User: What is the target, and where does the binder sit on it?

Reply: It is an Ig-like domain-containing protein from Rhabditida, an order of nematodes. The site spans several strands and their adjoining loops. All structures and binding effects here come from computation rather than measurement.

User: The binder is a nanobody, and each chain is numbered sequentially.

Target: MEDGSSPSRRPYIRLTSFLNNVTKNAGDEVRFKCEAAGNPLPLQFSWLKNHAPVEKNRKTKIKNREYWSRLVITDLEVLDSGYYQCVVSNSFASVNTTAVLRN

Starting binder: QVQLQESGGGLVQAGGSLRLSCAASGRIRIILSMGWYRQAPGKERELVATITSRGSTDYADSVRGRFTIARDNAKNTVYLQMNSLNPEDTAVYYCNALVLLRGTRGPGVYWGQGTQVTVSS

Folding the sequences together gives this model.
Amino acid sequence: MEDGSSPSRRPYIRLTSFLNNVTKNAGDEVRFKCEAAGNPLPLQFSWLKNHAPVEKNRKTKIKNREYWSRLVITDLEVLDSGYYQCVVSNSFASVNTTAVLRN
Amino acid sequence: QVQLQESGGGLVQAGGSLRLSCAASGRIRIILSMGWYRQAPGKERELVATITSRGSTDYADSVRGRFTIARDNAKNTVYLQMNSLNPEDTAVYYCNALVLLRGTRGPGVYWGQGTQVTVSS
Repeated sequence: MEDGSSPSRRPYIRLTSFLNNVTKNAGDEVRFKCEAAGNPLPLQFSWLKNHAPVEKNRKTKIKNREYWSRLVITDLEVLDSGYYQCVVSNSFASVNTTAVLRN
Repeated sequence: QVQLQESGGGLVQAGGSLRLSCAASGRIRIILSMGWYRQAPGKERELVATITSRGSTDYADSVRGRFTIARDNAKNTVYLQMNSLNPEDTAVYYCNALVLLRGTRGPGVYWGQGTQVTVSS
């Protein structure tokens, strides 16, 4: 029996925002926000730095919500520079966006 | 390109234990993370546990302390040890993996077909 839940019948995933390259000074803070829409839910957000998972710690925080994720890195150092990606997925497919952080 | 095969599901009495396995095969350069999701009838698929290539784990609050995720990199396999099971844990359990494929530029996410876990009271 179909109950009129149209979104569940048409799977997709799409970024609704993209990461942008950023230049920062030592001691600064960077905030990356990755936004998407899709069906079926939930959307899974994954953050990578230089093709490795970003690790949460005292200066690196990740916040996930239904349609977005935010990566915040405080007290920036030269070693935080790199190639950052957000990968967003559901059971249908995945998409990603990428940016360079320069300190 | 990548196949994920779950095993270890079944019927168990409340208070019991099960161990799920998920083996990844295909054109894999690096498995960046693996995890387990579950879906009960009429509900959205929800995260249960994940483990990254660096060994970092994350658990849903509802399973923390009862479930343990671990991996065997040599076999490209992840395990979910489920203890103190209760009827609310009844669901189809799906494995997923975030993978960097050979010959590609970007990562992709892959899912298994699922394995049924049923916990009777």

How do they meet?

Reply: The binder's CDR3 lies across the strands, with Leu98 and Pro107 against target Leu48 and Val87. CDR1 and CDR2 meet the target loop around Pro53, while framework Tyr37 hydrogen-bonds to target Gln44. This design is our first reference, and any variant that improves on the reference replaces it.

User: Can the variant with L32Y, T52S and S53N out-bind the reference?

Reply: Yes, it is predicted to. In CDR1, Tyr32 keeps leucine's contacts with target Leu48 and Pro53 and adds His51. In CDR2, Ser52 still rests on target Pro53, and Asn53 hydrogen-bonds to the backbone of target His51, whereas serine only grazed Pro53. New backbone hydrogen bonds also join CDR3 to target Ser94 and Asn96. A fuller grip on the loop may explain the gain, though no single edit can take credit. All three carry forward.

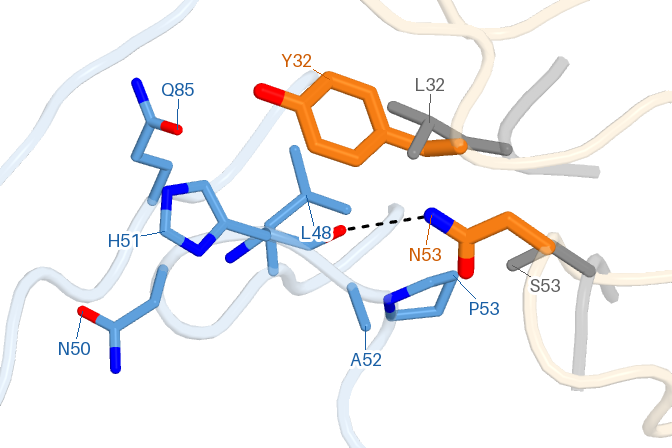
L32Y and S53N near target Leu48, His51 and Pro53, with old side chains gray, new ones orange and target residues blue. Dashes in these pictures mark polar contacts in a single prediction; the text follows the consensus of the predictions, so the two can differ.

User: Explain what N53S and P107A do to binding.

Reply: They severely impair predicted binding, leaving no reliable placement on the target. Ser53 undoes the change that reached the backbone of target His51, and Ala107 lacks the ring that lay against target Leu48, Gln85 and Val87. Either loss could be responsible. The reference stands.

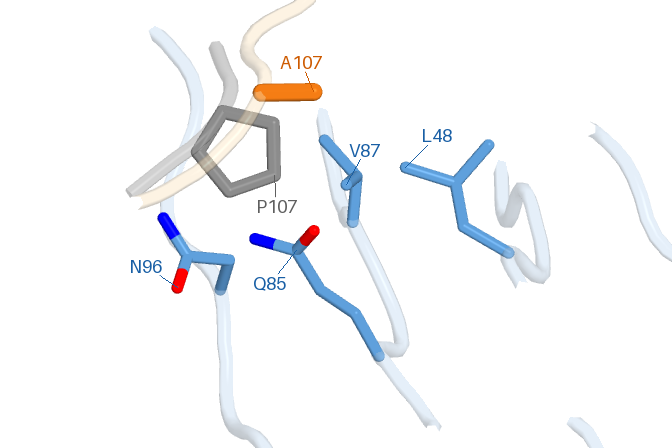
P107A beside target Leu48, Gln85, Val87 and Asn96.

User: If V109R were made, would you call the result a stronger or weaker binder?

Reply: Stronger, by prediction. In CDR3, valine touched target Ser89 and made a backbone hydrogen bond to Ser94. Arginine keeps both and also hydrogen-bonds to target Gln44 and Ser46. Its length and polar tip seem to suit this polar stretch of strand, even though hydrogen bonds from binder Pro107 and Trp111 drop away. Arg109 joins the reference.

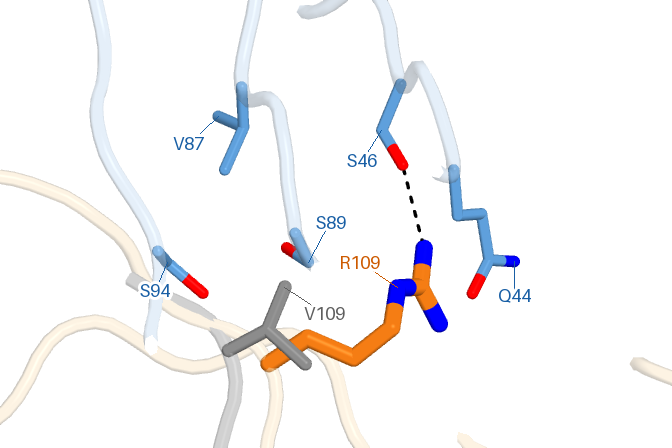
V109R with target Gln44, Ser46, Ser89 and Ser94.

User: Can the P107H variant out-bind the reference?

Reply: No, it is predicted to fall far short. Proline fits against target Leu48, Gln85, Val87 and Asn96, whereas histidine yields no trustworthy complex. A larger, polar ring may fit that partly hydrophobic patch poorly, and it gives up proline's restraint on the CDR3 backbone. Pro107 stays.

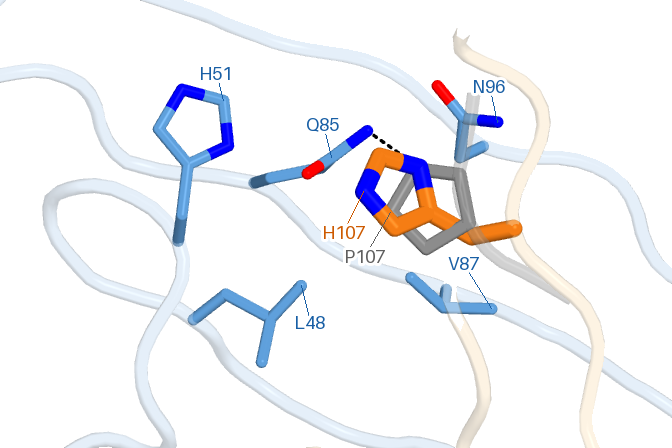
P107H among target Leu48, Gln85, Val87 and Asn96.

User: What do S52G, R54Y and S56A do to binding?

Reply: They greatly impair it in the prediction, and no clear binding arrangement emerges. In the reference's CDR2, Ser52 touches target Pro53, Arg54 touches target Ala52, and Ser56 hydrogen-bonds to target Glu55. Removing a hydroxyl and a positive charge near that acidic residue could be costly, but the edits cannot be separated. None is kept.

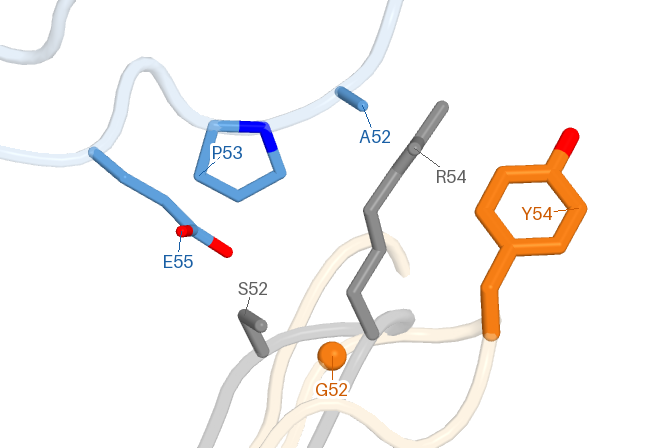
R54Y and S52G by target Ala52, Pro53 and Glu55.

User: Would P107Q make a stronger or weaker binder?

Reply: Much weaker, as computed, and it is set aside. Glutamine's contacts cannot be assigned with confidence. Like histidine, and alanine in the earlier pair, it removes the ring lying on target Leu48 and Val87, which suggests that proline's compact shape or rigidity matters.

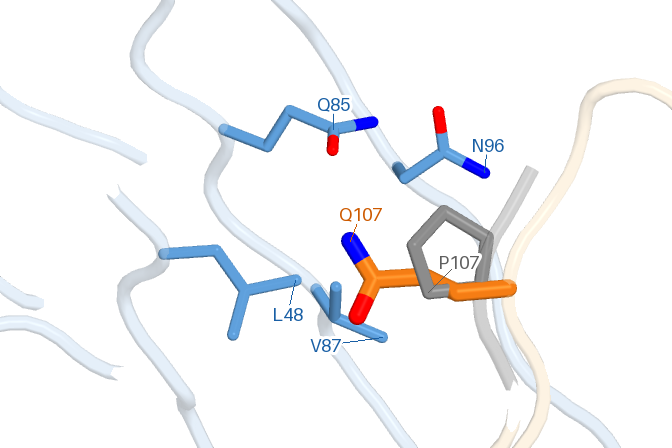
P107Q overlaid on the earlier design's pose, with target Leu48, Gln85, Val87 and Asn96.

User: Can the I30L variant out-bind the reference?

Reply: Yes, the prediction says it can. Isoleucine at this CDR1 position only brushes target His51, while leucine settles against it. The two are equal in size, so moving the branch farther from the backbone probably improves the fit to the histidine ring. Leu30 carries forward.

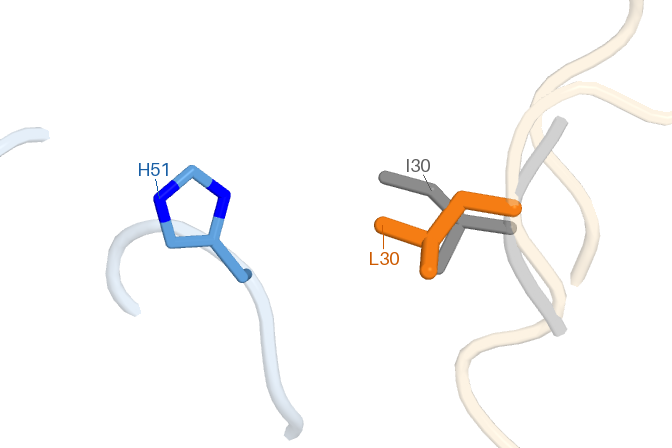
I30L next to target His51.

User: Explain what G108A does to binding.

Reply: It leaves predicted binding about unchanged. Both glycine and alanine at this CDR3 position merely skim target Val87 and Ser94, so the methyl group seems tolerated without adding anything useful. The reference keeps Gly108.

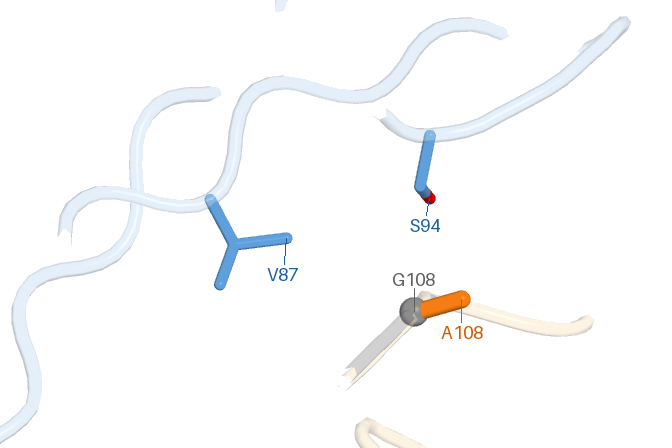
G108A near target Val87 and Ser94.

User: With Y32F, would you expect a stronger or weaker binder?

Reply: Far weaker, by prediction, with no dependable bound structure. Binder Tyr32 lies against target Leu48, His51, Ala52 and Pro53, and phenylalanine lacks only its hydroxyl. That polar tip may suit the loop, but it has no identified hydrogen bond to the target, so the contacts do not explain so large a loss. Tyr32 stays.

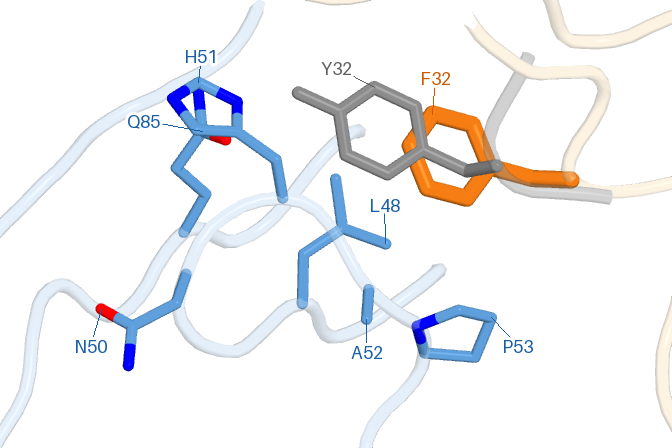
Y32F facing target Leu48, His51, Ala52 and Pro53.

User: Can the G106Q variant out-bind the reference?

Reply: No, its modelled binding falls far short, and its position on the target becomes uncertain. Binder Gly106 hardly meets target Asn96, so there is little direct contact to lose. Glycine may permit a CDR3 bend before Pro107, or there may be no room for a side chain. It is retained.

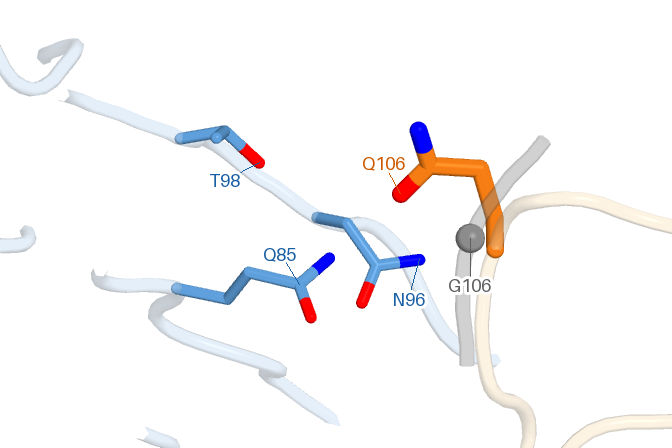
G106Q near target Gln85, Asn96 and Thr98.

User: How does R109L affect binding?

Reply: It sharply impairs predicted binding, and no convincing complex forms. Leucine's side chain cannot make arginine's hydrogen bonds to target Gln44 and Ser46. That is probably only part of the reason, since the earlier valine lacked them too and still docked. Arg109 remains.

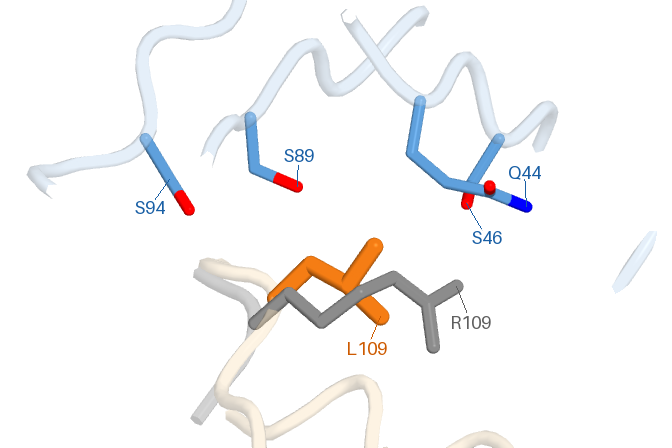
R109L with target Gln44, Ser46, Ser89 and Ser94.

User: If L98P and G108A were made, would the binder be stronger or weaker?

Reply: Much weaker in the prediction, with no settled orientation. G108A alone was neutral, which points to L98P. Binder Leu98 covers the hydrophobic target pair Leu48 and Val87; proline would shorten that reach and could distort the start of CDR3. Neither edit is kept.

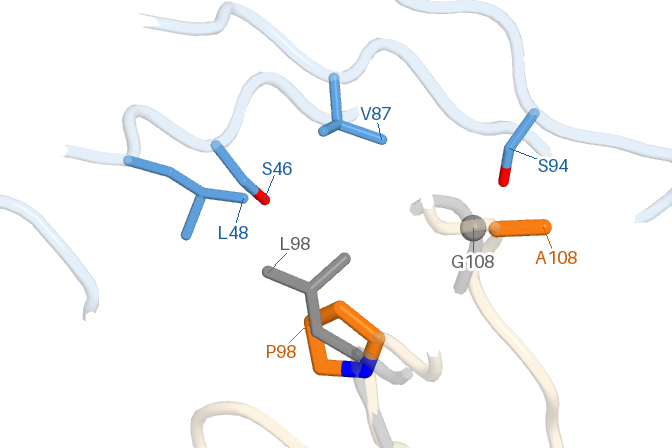
L98P and G108A overlaid on the earlier design's pose, with target Ser46, Leu48, Val87 and Ser94.

User: Can the variant with S33E and V99A out-bind the reference?

Reply: Yes, it is computed to bind better. Ser33 in CDR1 only grazed target Pro53, and Glu33 makes no lasting target contact. Neither does valine or alanine at CDR3 position 99. The contacts therefore leave the gain unexplained, although an effect on the binder's own loop shapes is possible. Both edits carry forward.

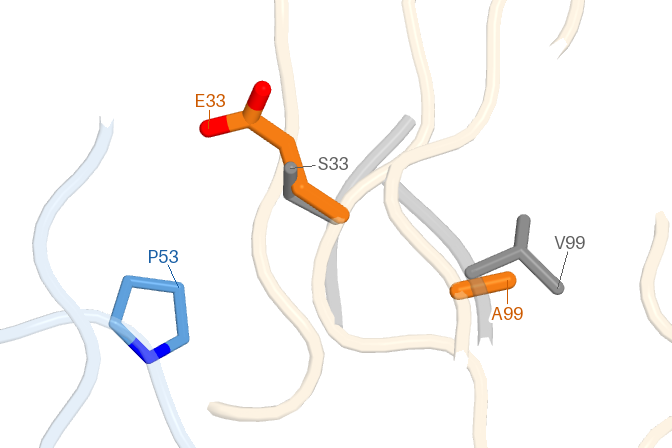
S33E and V99A, shown with target Pro53.

User: Explain what L30T and G106L do to binding.

Reply: They heavily impair modelled binding, leaving the interface unresolved. Thr30 is shorter and more polar than the leucine resting on target His51, and Leu106 adds bulk near target Asn96. Given G106Q, losing glycine could be enough, but threonine's share is unknown. The reference is unchanged.

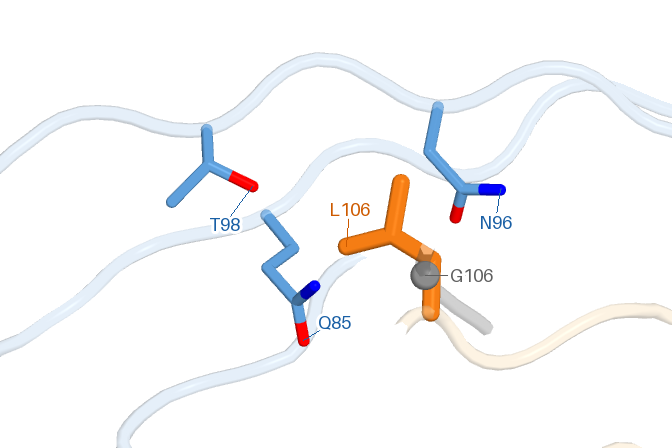
G106L beside target Gln85, Asn96 and Thr98.

User: Would you call the Y32N variant stronger or weaker?

Reply: Weaker, as predicted. Asn32 still touches target Leu48 and hydrogen-bonds to the backbone of His51, but loses tyrosine's packing along His51, Ala52 and Pro53. Binder Glu33 now meets target Pro53, and binder Arg54 bonds to the backbone of target Asn50. These additions apparently cannot replace the broad ring, though Y32F shows that a ring alone is insufficient. Tyr32 is kept.

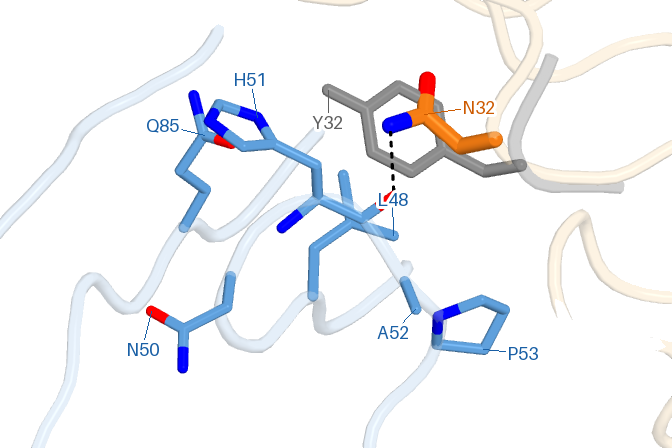
Y32N facing target Leu48, Asn50, His51, Ala52 and Pro53.

User: Can the variant with Y32L, G108F and R109Y out-bind the reference?

Reply: No, it falls far short in the prediction and cannot be placed reliably. Leu32 gives up tyrosine's wider contact with the target loop, Phe108 adds bulk near target Val87 and Ser94, and Tyr109 replaces the arginine bonded to target Ser46. Other edits at 32 and 109 were harmful alone, so this says little about Phe108. All three are dropped.

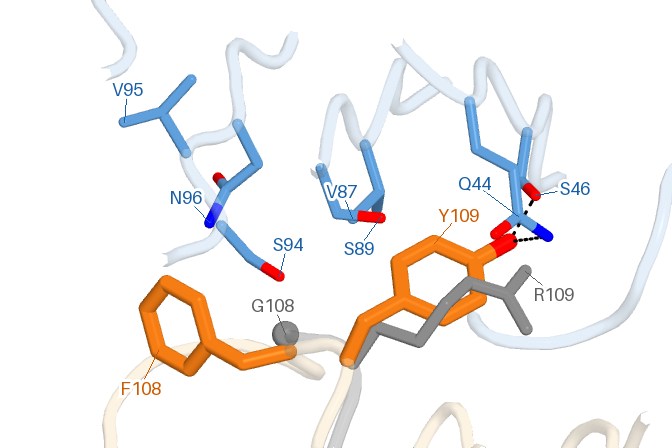
R109Y and G108F with target Gln44, Ser46, Val87, Ser89 and Ser94.

User: What does G106E do to binding?

Reply: It greatly impairs expected binding, with no credible docked arrangement. Glutamate puts a charge where glycine just skirts target Asn96. Uncharged glutamine also fared badly, so the likelier cause is lost space or backbone freedom. Gly106 stays.

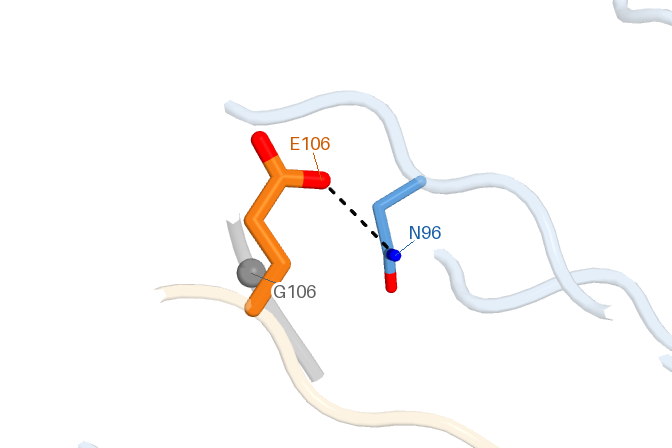
G106E next to target Asn96.

User: Which design is best overall?

Reply: The one carrying I30L, L32Y, S33E, T52S, S53N, V99A and V109R. It is predicted to bind far better than the start, with a confidently modelled interface.

Final binder: QVQLQESGGGLVQAGGSLRLSCAASGRIRLIYEMGWYRQAPGKERELVATISNRGSTDYADSVRGRFTIARDNAKNTVYLQMNSLNPEDTAVYYCNALALLRGTRGPGRYWGQGTQVTVSS

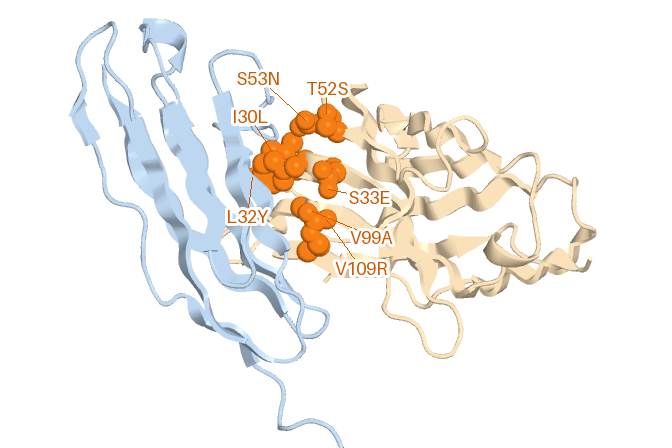
The whole final complex, with the target pale blue, the binder pale orange and side chains that differ from the start as orange spheres.

User: What does this target want from a binder?

Reply: On the strands, the predictions favor nonpolar side chains, binder Leu98 and Pro107, over target Leu48 and Val87. Beside them they favor a long hydrogen-bond donor, Arg109, reaching target Ser46 and lying against Gln44 and Ser89. Framework Tyr37 also bonds to target Gln44, though no variant tests it.

At the target loop, they favor binder Leu30 on His51 and binder Tyr32, with both ring and hydroxyl, spanning Leu48 and His51 through Pro53. CDR2 contributes a small Ser52 on target Pro53, an Asn53 amide bonded to the target's His51 backbone, and a positive Arg54 forming a salt bridge with target Glu55, although the evidence for these comes from combined edits. The same caution applies to binder Glu33 and Ala99, which are favored as a pair without steady target contact.

The predictions argue against adding a side chain at binder Gly106, replacing Pro107, putting proline at 98, trimming Tyr32, or exchanging Arg109 for a hydrophobic residue.